# Side-chain requirements of a minibinder against a TipAS domain

A tryptophan set in a loop marked out a site otherwise built mostly from helices, with aromatic, aliphatic and charged residues side by side. The site belonged to a TipAS antibiotic-recognition domain-containing protein from Campylobacterales, the target of a 69-residue helical minibinder. None of the binders described here was made or assayed, and all structures and binding effects were computed.

Target sequence: MKTNEYIDSCKIALKKEQEKSLLETNNWSHVNKEEVHKNWNLLYAKIAEELDTLNPLDTKAQDFISEHYKIVSVFYKPSKEAYIGMSLFYKEDEGMKTFHKSFHIKMLDFLEEAISIYAYKNL

Starting binder sequence: GMTKEELIQKVKNLLEKYGDDIIFYSVAALLARADLDEFKEQVDDEEEKKEAKEEVKELLREAFEKINQ

The two are predicted to dock like this:
């Protein structure tokens, strides 16, 4: 369970790193929106097919998160805290909730835990 | 400090710039929440904070609905 202080630090990191990235890249002008959207939807569809039996600690789950991190990295490479903050933001914004739940009702909880594991080990 | 009207205009500008697909909607939503938080730190009136929150929430809801037709 994350402390409120750590949660706040993740939100701060996400905001700062995203703002810096937008400024430095002329609002992510380098990003091919169609390609990223396609890759993200394909990944979430793959995750959703297995989510009912997928443990966030499993190698397969962590491989999915590695793919997720690669997609995110097209925009900028988030720090440990910013990446965790991203998973928390998904659970707070009603639009992001709706989008993720459309793939699987458990998607948000899976991503929060699996991203935390990935970020701690790799970032 | 930023007034409520200035906050609302900033959020509208963010949604105009970024709100045309779900991935970039998330950019606008994150920044709008950060701007709302900054506004709330500068204002003492709890009723004004509540009004600002509700207005930002409605703008975000409307933007998402346009994308998710």
């Amino acid at each position: 369970m994350k402390t409120n202080e750590y949660i706040d630090s993740c939100k701060i990191a996400l905001k700062k790193e995203q703002e810096k990235s937008l400024l430095e890249t002329n609002n992510w002008s380098h990003v091919n929106k169609e390609e990223v959207h396609k890759n993200w939807n394909l990944l979430y569809a793959k995750i959703a097919e297995e989510l009912d039996t997928l443990n966030p600690l499993d190698t397969k789950a962590q491989d999915f998160i590695s793919e997720h991190y690669k997609i995110v990295s097209v925009f900028y490479k988030p720090s440990k805290e910013a990446y965790i903050g991203m998973s928390l933001f998904y659970k707070e914004d009603e639009g992001m909730k709706t989008f993720h739940k459309s793939f699987h009702i458990k998607m948000l909880d899976f991503l929060e835990e699996a991203i935390s594991i990935y970020a701690y080990k790799n970032l | 400090g930023m007034t409520k009207e200035e906050l609302i205009q900033k959020v509208k500008n963010l949604l105009e710039k970024y709100g045309d697909d779900i991935i970039f909607y998330s950019v606008a939503a994150l920044l709008a929440r950060a701007d709302l938080d900054e506004f709330k730190e500068q204002v003492d009136d709890e009723e004004e904070k509540k009004e600002a929150k509700e207005e930002v929430k409605e703008l975000l809801r409307e933007a998402f609905e346009k994308i998710n037709q």

In the starting model, binder helix 2 supplied most of the interface, including F24 and V27 beside that tryptophan, target W28. Binder Y18 in helix 1, D20 in the following loop and F64 in helix 3 also met the target. Each variant was made from the running best, initially this starting design.

## 1. K17R, A29R and F64V

The variant combining K17R, A29R and F64V was predicted to bind far worse than the starting design. Beforehand, K17 in helix 1 had grazed target N27, A29 in helix 2 had rested against target F89, and F64 in helix 3 had covered target G95 and T98. The new binder could not be placed reliably. Crowding by arginine at position 29 and loss of the ring at 64 were both plausible causes, but could not be separated.

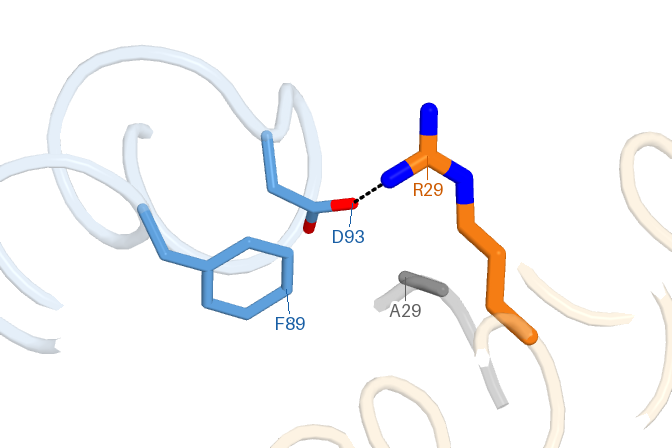
Binder change A29R beside target F89 and D93, with the old side chain in gray, the new one in orange and target residues in blue. Dashes in these pictures mark polar contacts in a single prediction; the discussion ignores those that don't recur across predictions.

## 2. L30V

L30V was predicted to be neutral, and the starting design remained the running best. At this helix 2 position, valine reached target L14, Q18 and F89 just as leucine had, suggesting that the shorter hydrophobic side chain sufficed. Elsewhere, binder S26 gained contact with target F89, binder Y25 lost target G95, and binder R33 approached the similarly charged target K11.

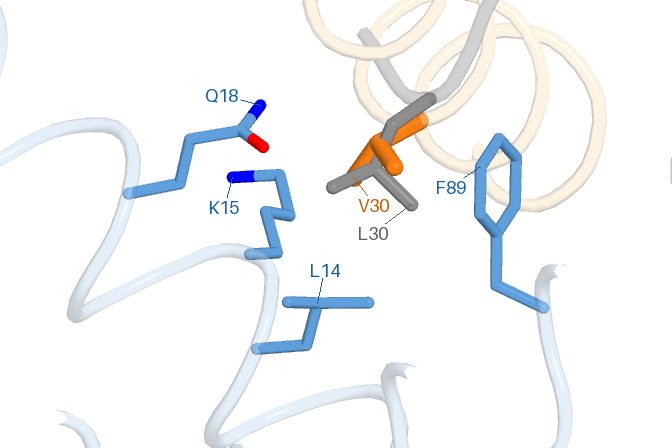
Binder change L30V with target L14, K15, Q18 and F89.

## 3. Y25R

With Y25R, the design was far less likely to bind, by the model. The helix 2 tyrosine had hydrogen-bonded to target D93 while lying against D93, G95 and M96, whereas the arginine variant yielded no dependable complex. Although arginine can pair with aspartate, its flexible, charged chain probably could not replace a flat ring carrying a well-placed hydroxyl.

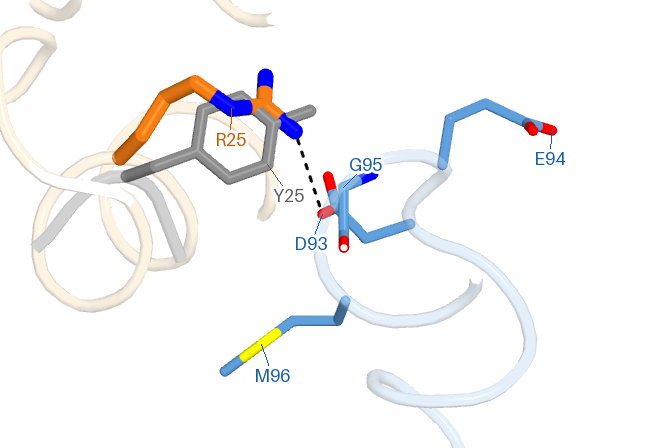
Binder change Y25R with target D93, E94, G95 and M96.

## 4. R33L

R33L was predicted to be beneficial, and this variant became the running best. Arginine at this helix 2 position had only brushed target E92, but leucine settled against target F89, E92 and D93. The gain probably came from presenting a compact nonpolar surface to the phenyl ring and the carbon portions of the acidic residues. In addition, binder S26 met target F89, binder D37 drew near the like charge of target E92, and binder Y18 ceased to lean on target N27 while keeping its hydrogen bond.

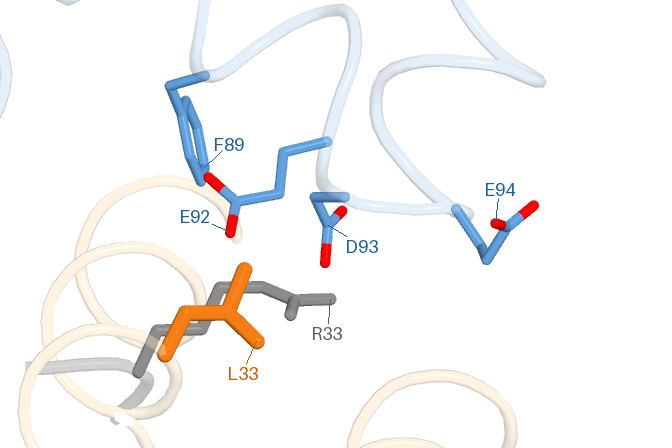
Binder change R33L with target F89, E92, D93 and E94.

## 5. I23R

The I23R variant was predicted to bind much worse than the running best. I23, in helix 2, had been tucked against target V36, H37 and F75, and no trustworthy binding arrangement emerged once it was replaced. That largely nonpolar environment presumably offered little room for arginine and little compensation for removing water from its charge.

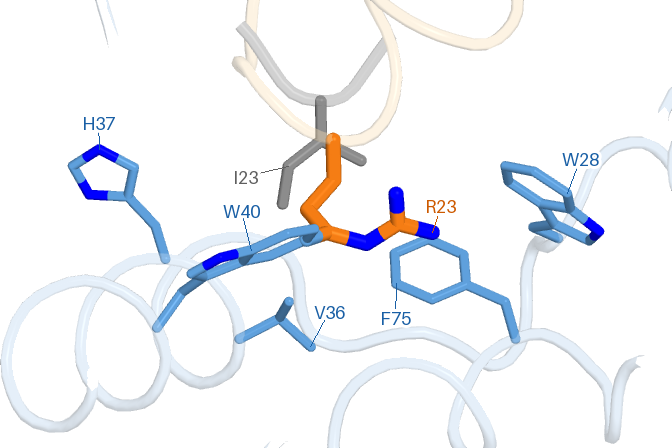
Binder change I23R with target W28, V36, H37, W40 and F75.

## 6. K17Q, I23N and F64N

Together, K17Q, I23N and F64N were predicted to be strongly deleterious. Binder K17 had made only slight contact with target N27, but I23 had engaged target V36, H37 and F75, and F64 had lain over target G95, T98 and F99. The position of the altered binder was uncertain. Exchanging hydrophobic side chains for small polar amides was a likely cause, although no individual change could be blamed.

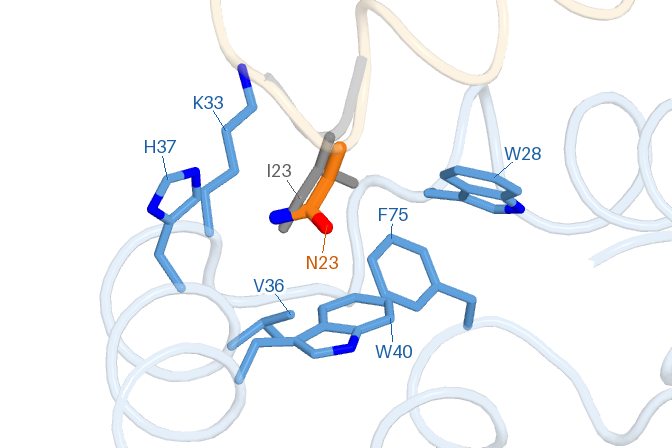
Binder change I23N with target W28, K33, V36, H37, W40 and F75.

## 7. Y18L

By the model, Y18L left the design much less likely to bind. The helix 1 tyrosine had formed a hydrogen bond with target N27, while leucine only skimmed target L22 and N27. Binder Y25 and S26 also lost contact with target G95 and F89, respectively. A salt bridge from binder D20 to target K33 and contacts from binder F24 to target V31 and F75 appeared but did not compensate. Position 18 seemed to need the reach and polar tip of tyrosine.

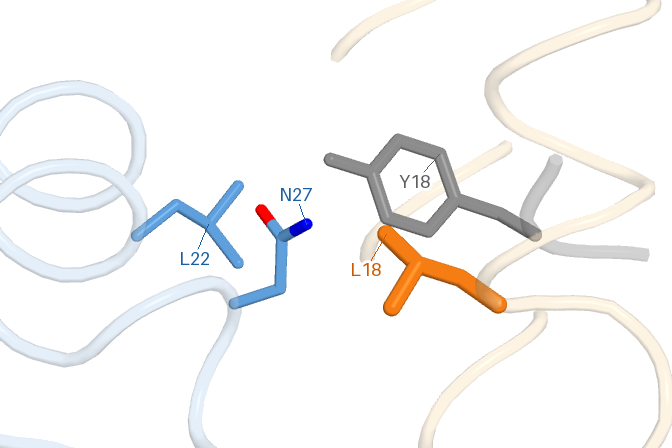
Binder change Y18L with target L22 and N27.

## 8. F64V

Carrying F64V as its only change, this variant was predicted to bind worse. Phenylalanine had extended from helix 3 to target G95, T98 and F99, whereas valine scarcely reached G95. Glycine leaves the backbone exposed, and a broad ring probably covered that surface better than a short, branched side chain. Binder D20 gained a salt bridge to target K33, but binder I23 and S26 parted from target V36 and F89, respectively.

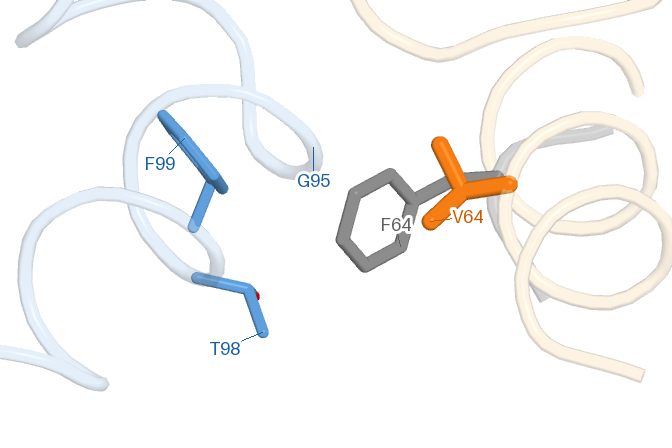
Binder change F64V with target G95, T98 and F99.

## 9. A29L, A34L and E38Q

The helix 2 changes A29L, A34L and E38Q were jointly predicted to be highly deleterious. L29 kept the alanine's contact with target F89 and added D93, L34 stayed against target K15, and Q38 gave up the glutamate's marginal contact with K15. Binder Y25, S26 and L33 meanwhile lost target G95, M96 and D93, respectively. Added bulk may have disturbed the seating of the helix, though the removal of a negative charge could also have contributed.

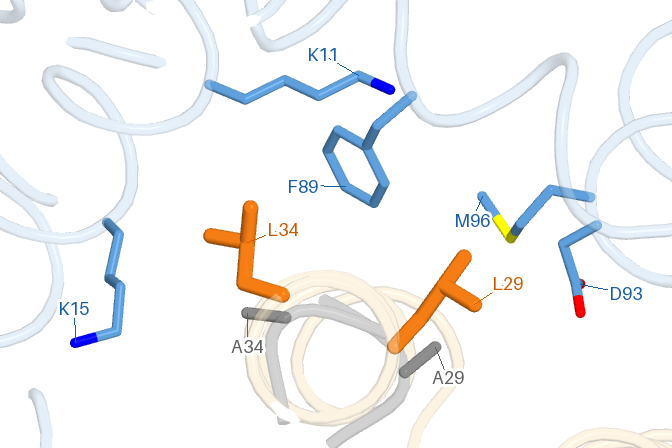
Binder changes A29L and A34L with target K11, K15, F89, D93 and M96.

## 10. Y25F, E41K and F64L

Combining Y25F, E41K and F64L gave a variant predicted to bind far worse. No reliable complex was obtained, so only the former contacts offered clues. Binder Y25 had hydrogen-bonded to target D93, and F64 had covered target G95, T98 and F99, while E41 in helix 2 had no persistent partner on the target. The changes at 25 and 64 were the likelier causes, but this variant isolated neither.

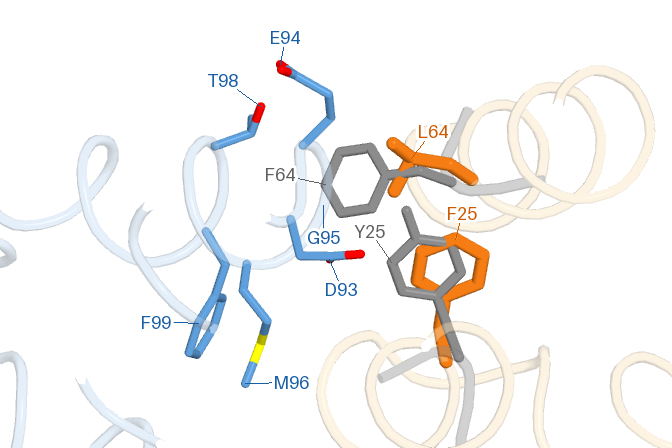
Binder changes Y25F and F64L with target D93, E94, G95, M96, T98 and F99.

## 11. Y25F

On its own, Y25F was predicted to be deleterious. Removing the hydroxyl abolished the hydrogen bond to target D93, and the ring's close contacts with target D93, G95 and M96 became glancing, although binder Y18 again leaned on target N27. The hydroxyl therefore appeared to hold the ring in place as well as to provide a polar interaction. The penalty was smaller than in the preceding variant, implying that E41K, F64L or both had added to it there.

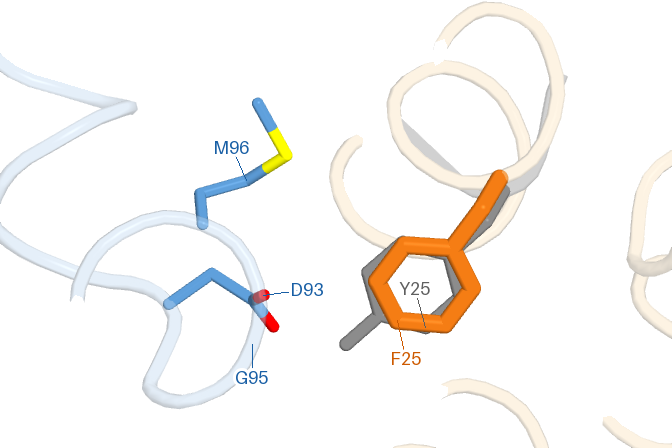
Binder change Y25F with target D93, G95 and M96.

## 12. F24K

F24K made binding less likely, by the model. The helix 2 phenylalanine had rested against target W28 and K33. Lysine lost W28 and stayed alongside K33, which binder I23 now also touched. Giving up an aromatic contact while bringing positive charges together was a reasonable explanation for the decline.

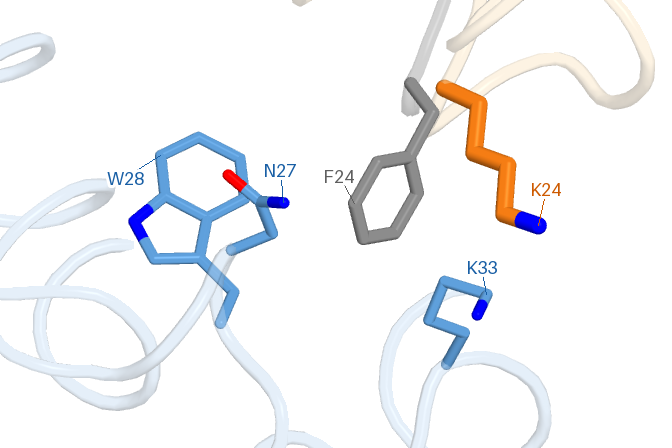
Binder change F24K with target N27, W28 and K33.

## 13. I23E

The variant bearing I23E was predicted to bind worse. Glutamate hydrogen-bonded to target H37 and lay against H37 and W40, but lacked the isoleucine's contacts with target V36 and F75. Binder Y18 also regained close contact with target N27. As with arginine, a charged side chain seemed ill suited to this hydrophobic patch, even when it found a hydrogen-bonding partner.

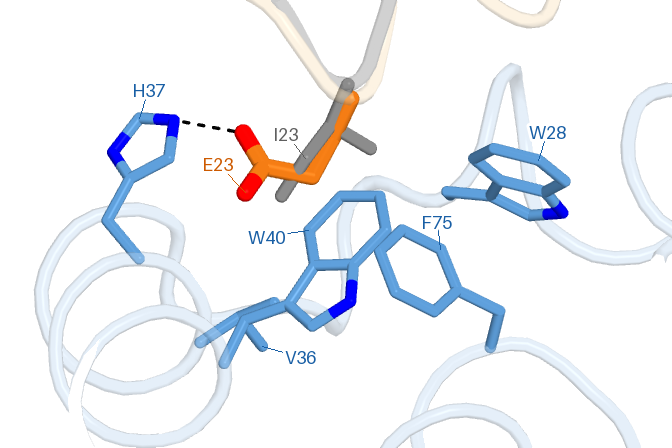
Binder change I23E with target W28, V36, H37, W40 and F75.

## 14. F24W

The F24W variant was predicted to bind better, and the change joined R33L in the running best. Tryptophan preserved the phenylalanine's contacts with target W28 and K33 and extended to target L22 and N27. The larger indole probably covered more of the target loop and its surroundings, without the repulsion that lysine had introduced.

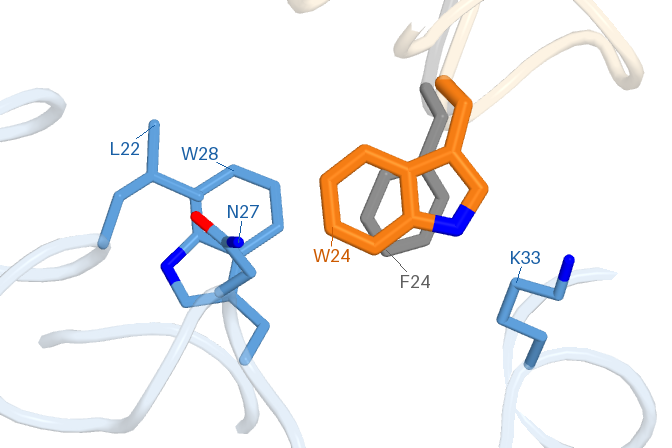
Binder change F24W with target L22, N27, W28 and K33.

## 15. F64M

A strongly deleterious effect was predicted for F64M. In the running best, F64 had contacted target G95 and T98, of which methionine retained only G95. Binder W24 also lost target L22. Together with the valine result, this suggested that a rigid aromatic ring suited position 64 better than hydrophobicity alone, although the modest contact losses did not fully explain so large a penalty.

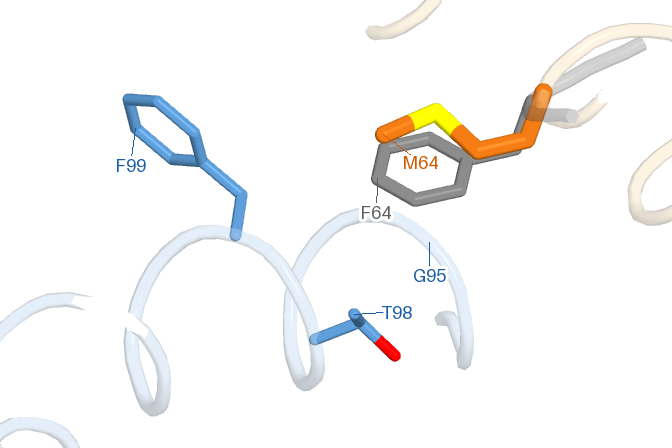
Binder change F64M with target G95, T98 and F99.

## 16. I22W, V27A and L30V

With I22W, V27A and L30V, the design was more likely to bind, by the model, and all three helix 2 changes entered the running best. W22 retained the isoleucine's contacts with target M96 and F99, added H37 and W40, and hydrogen-bonded to H37. A27 remained beside target W28 and gained contact with target Q18, including a backbone hydrogen bond. V30 kept target L14, Q18 and F89.

Nearby, binder D21 exchanged a salt bridge with target K33 for a hydrogen bond to H37, and binder I23 traded target V36 for W40. Target L22 now met binder Y18 instead of W24. Since L30V alone had been predicted to be neutral in an earlier background, the larger ring at 22 and smaller side chain at 27 were plausible contributors, but neither was examined separately.

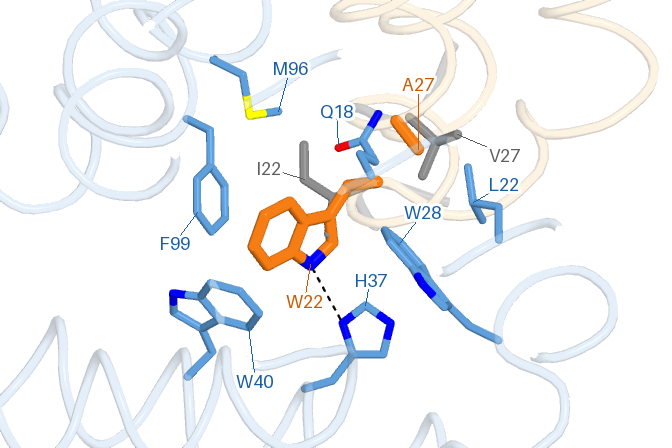
Binder changes I22W and V27A with target Q18, L22, W28, H37, W40, M96 and F99.

## 17. W24S, L33K and K57N

The variant containing W24S, L33K and K57N was predicted to bind far worse. Binder W24 had hydrogen-bonded to the backbone of target N27 and lain among target W28, V31, K33 and F75, whereas serine offered only a hydrogen bond to K33. At binder position 33, lysine kept target F89 and exchanged E92 for D93. N57, in helix 3, lost the former lysine's faint contact with target E92.

Binder D21 also switched from target H37 back to K33, and binder I23 moved from target H37 and W40 to W28 and K33. Removing the indole may have let these neighbours shift, though its share of the penalty was not isolated.

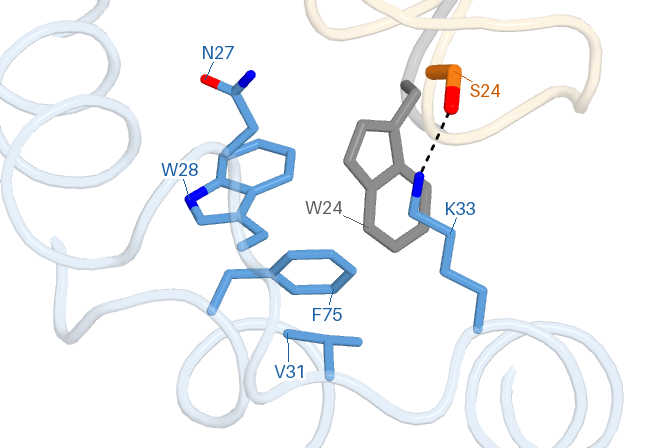
Binder change W24S with target N27, W28, V31, K33 and F75.

## 18. E58K

The charge reversal E58K was predicted to be neutral and was not carried forward. Neither glutamate nor lysine at this helix 3 position made lasting contact with the target, which probably accounted for the tolerance.

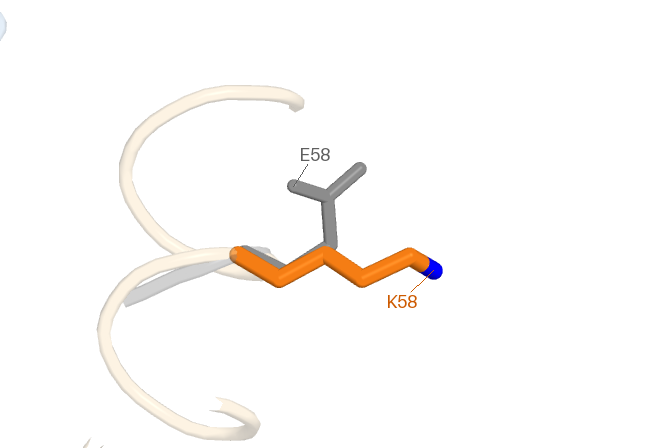
Binder change E58K, with no target residue near enough to be drawn.

## The final design and the preferences of the site

The best design overall was variant 16, which carried I22W, F24W, V27A, L30V and R33L. It was predicted to bind far better than the starting design, and its interface was modelled with confidence.

Final binder sequence: GMTKEELIQKVKNLLEKYGDDWIWYSAAAVLALADLDEFKEQVDDEEEKKEAKEEVKELLREAFEKINQ

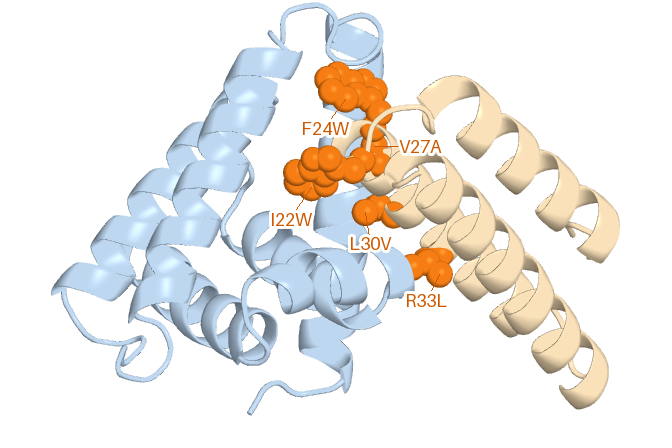
The whole final complex, with the target in pale blue, the binder in pale orange and side chains that differ from the start as orange spheres.

The predictions favored an interface carried by helix 2, with large hydrophobic residues at its beginning. Binder W22 lay against target H37, W40, M96 and F99, an uncharged I23 met H37, W40 and F75, and W24 covered the W28 loop. Further along, the favored design had small side chains at 27, 29 and 34, although these were changed only in combinations. Position 30 accepted leucine or valine, and leucine was preferred to arginine at 33, beside target F89.

The predictions also favored tyrosines at binder positions 18 and 25, hydrogen-bonded to target N27 and D93, and phenylalanine at 64 over target G95. They argued against charge at 23, lysine at 24, loss of either tyrosine hydroxyl, a nonaromatic residue at 64 and, less certainly, added bulk at 29 and 34.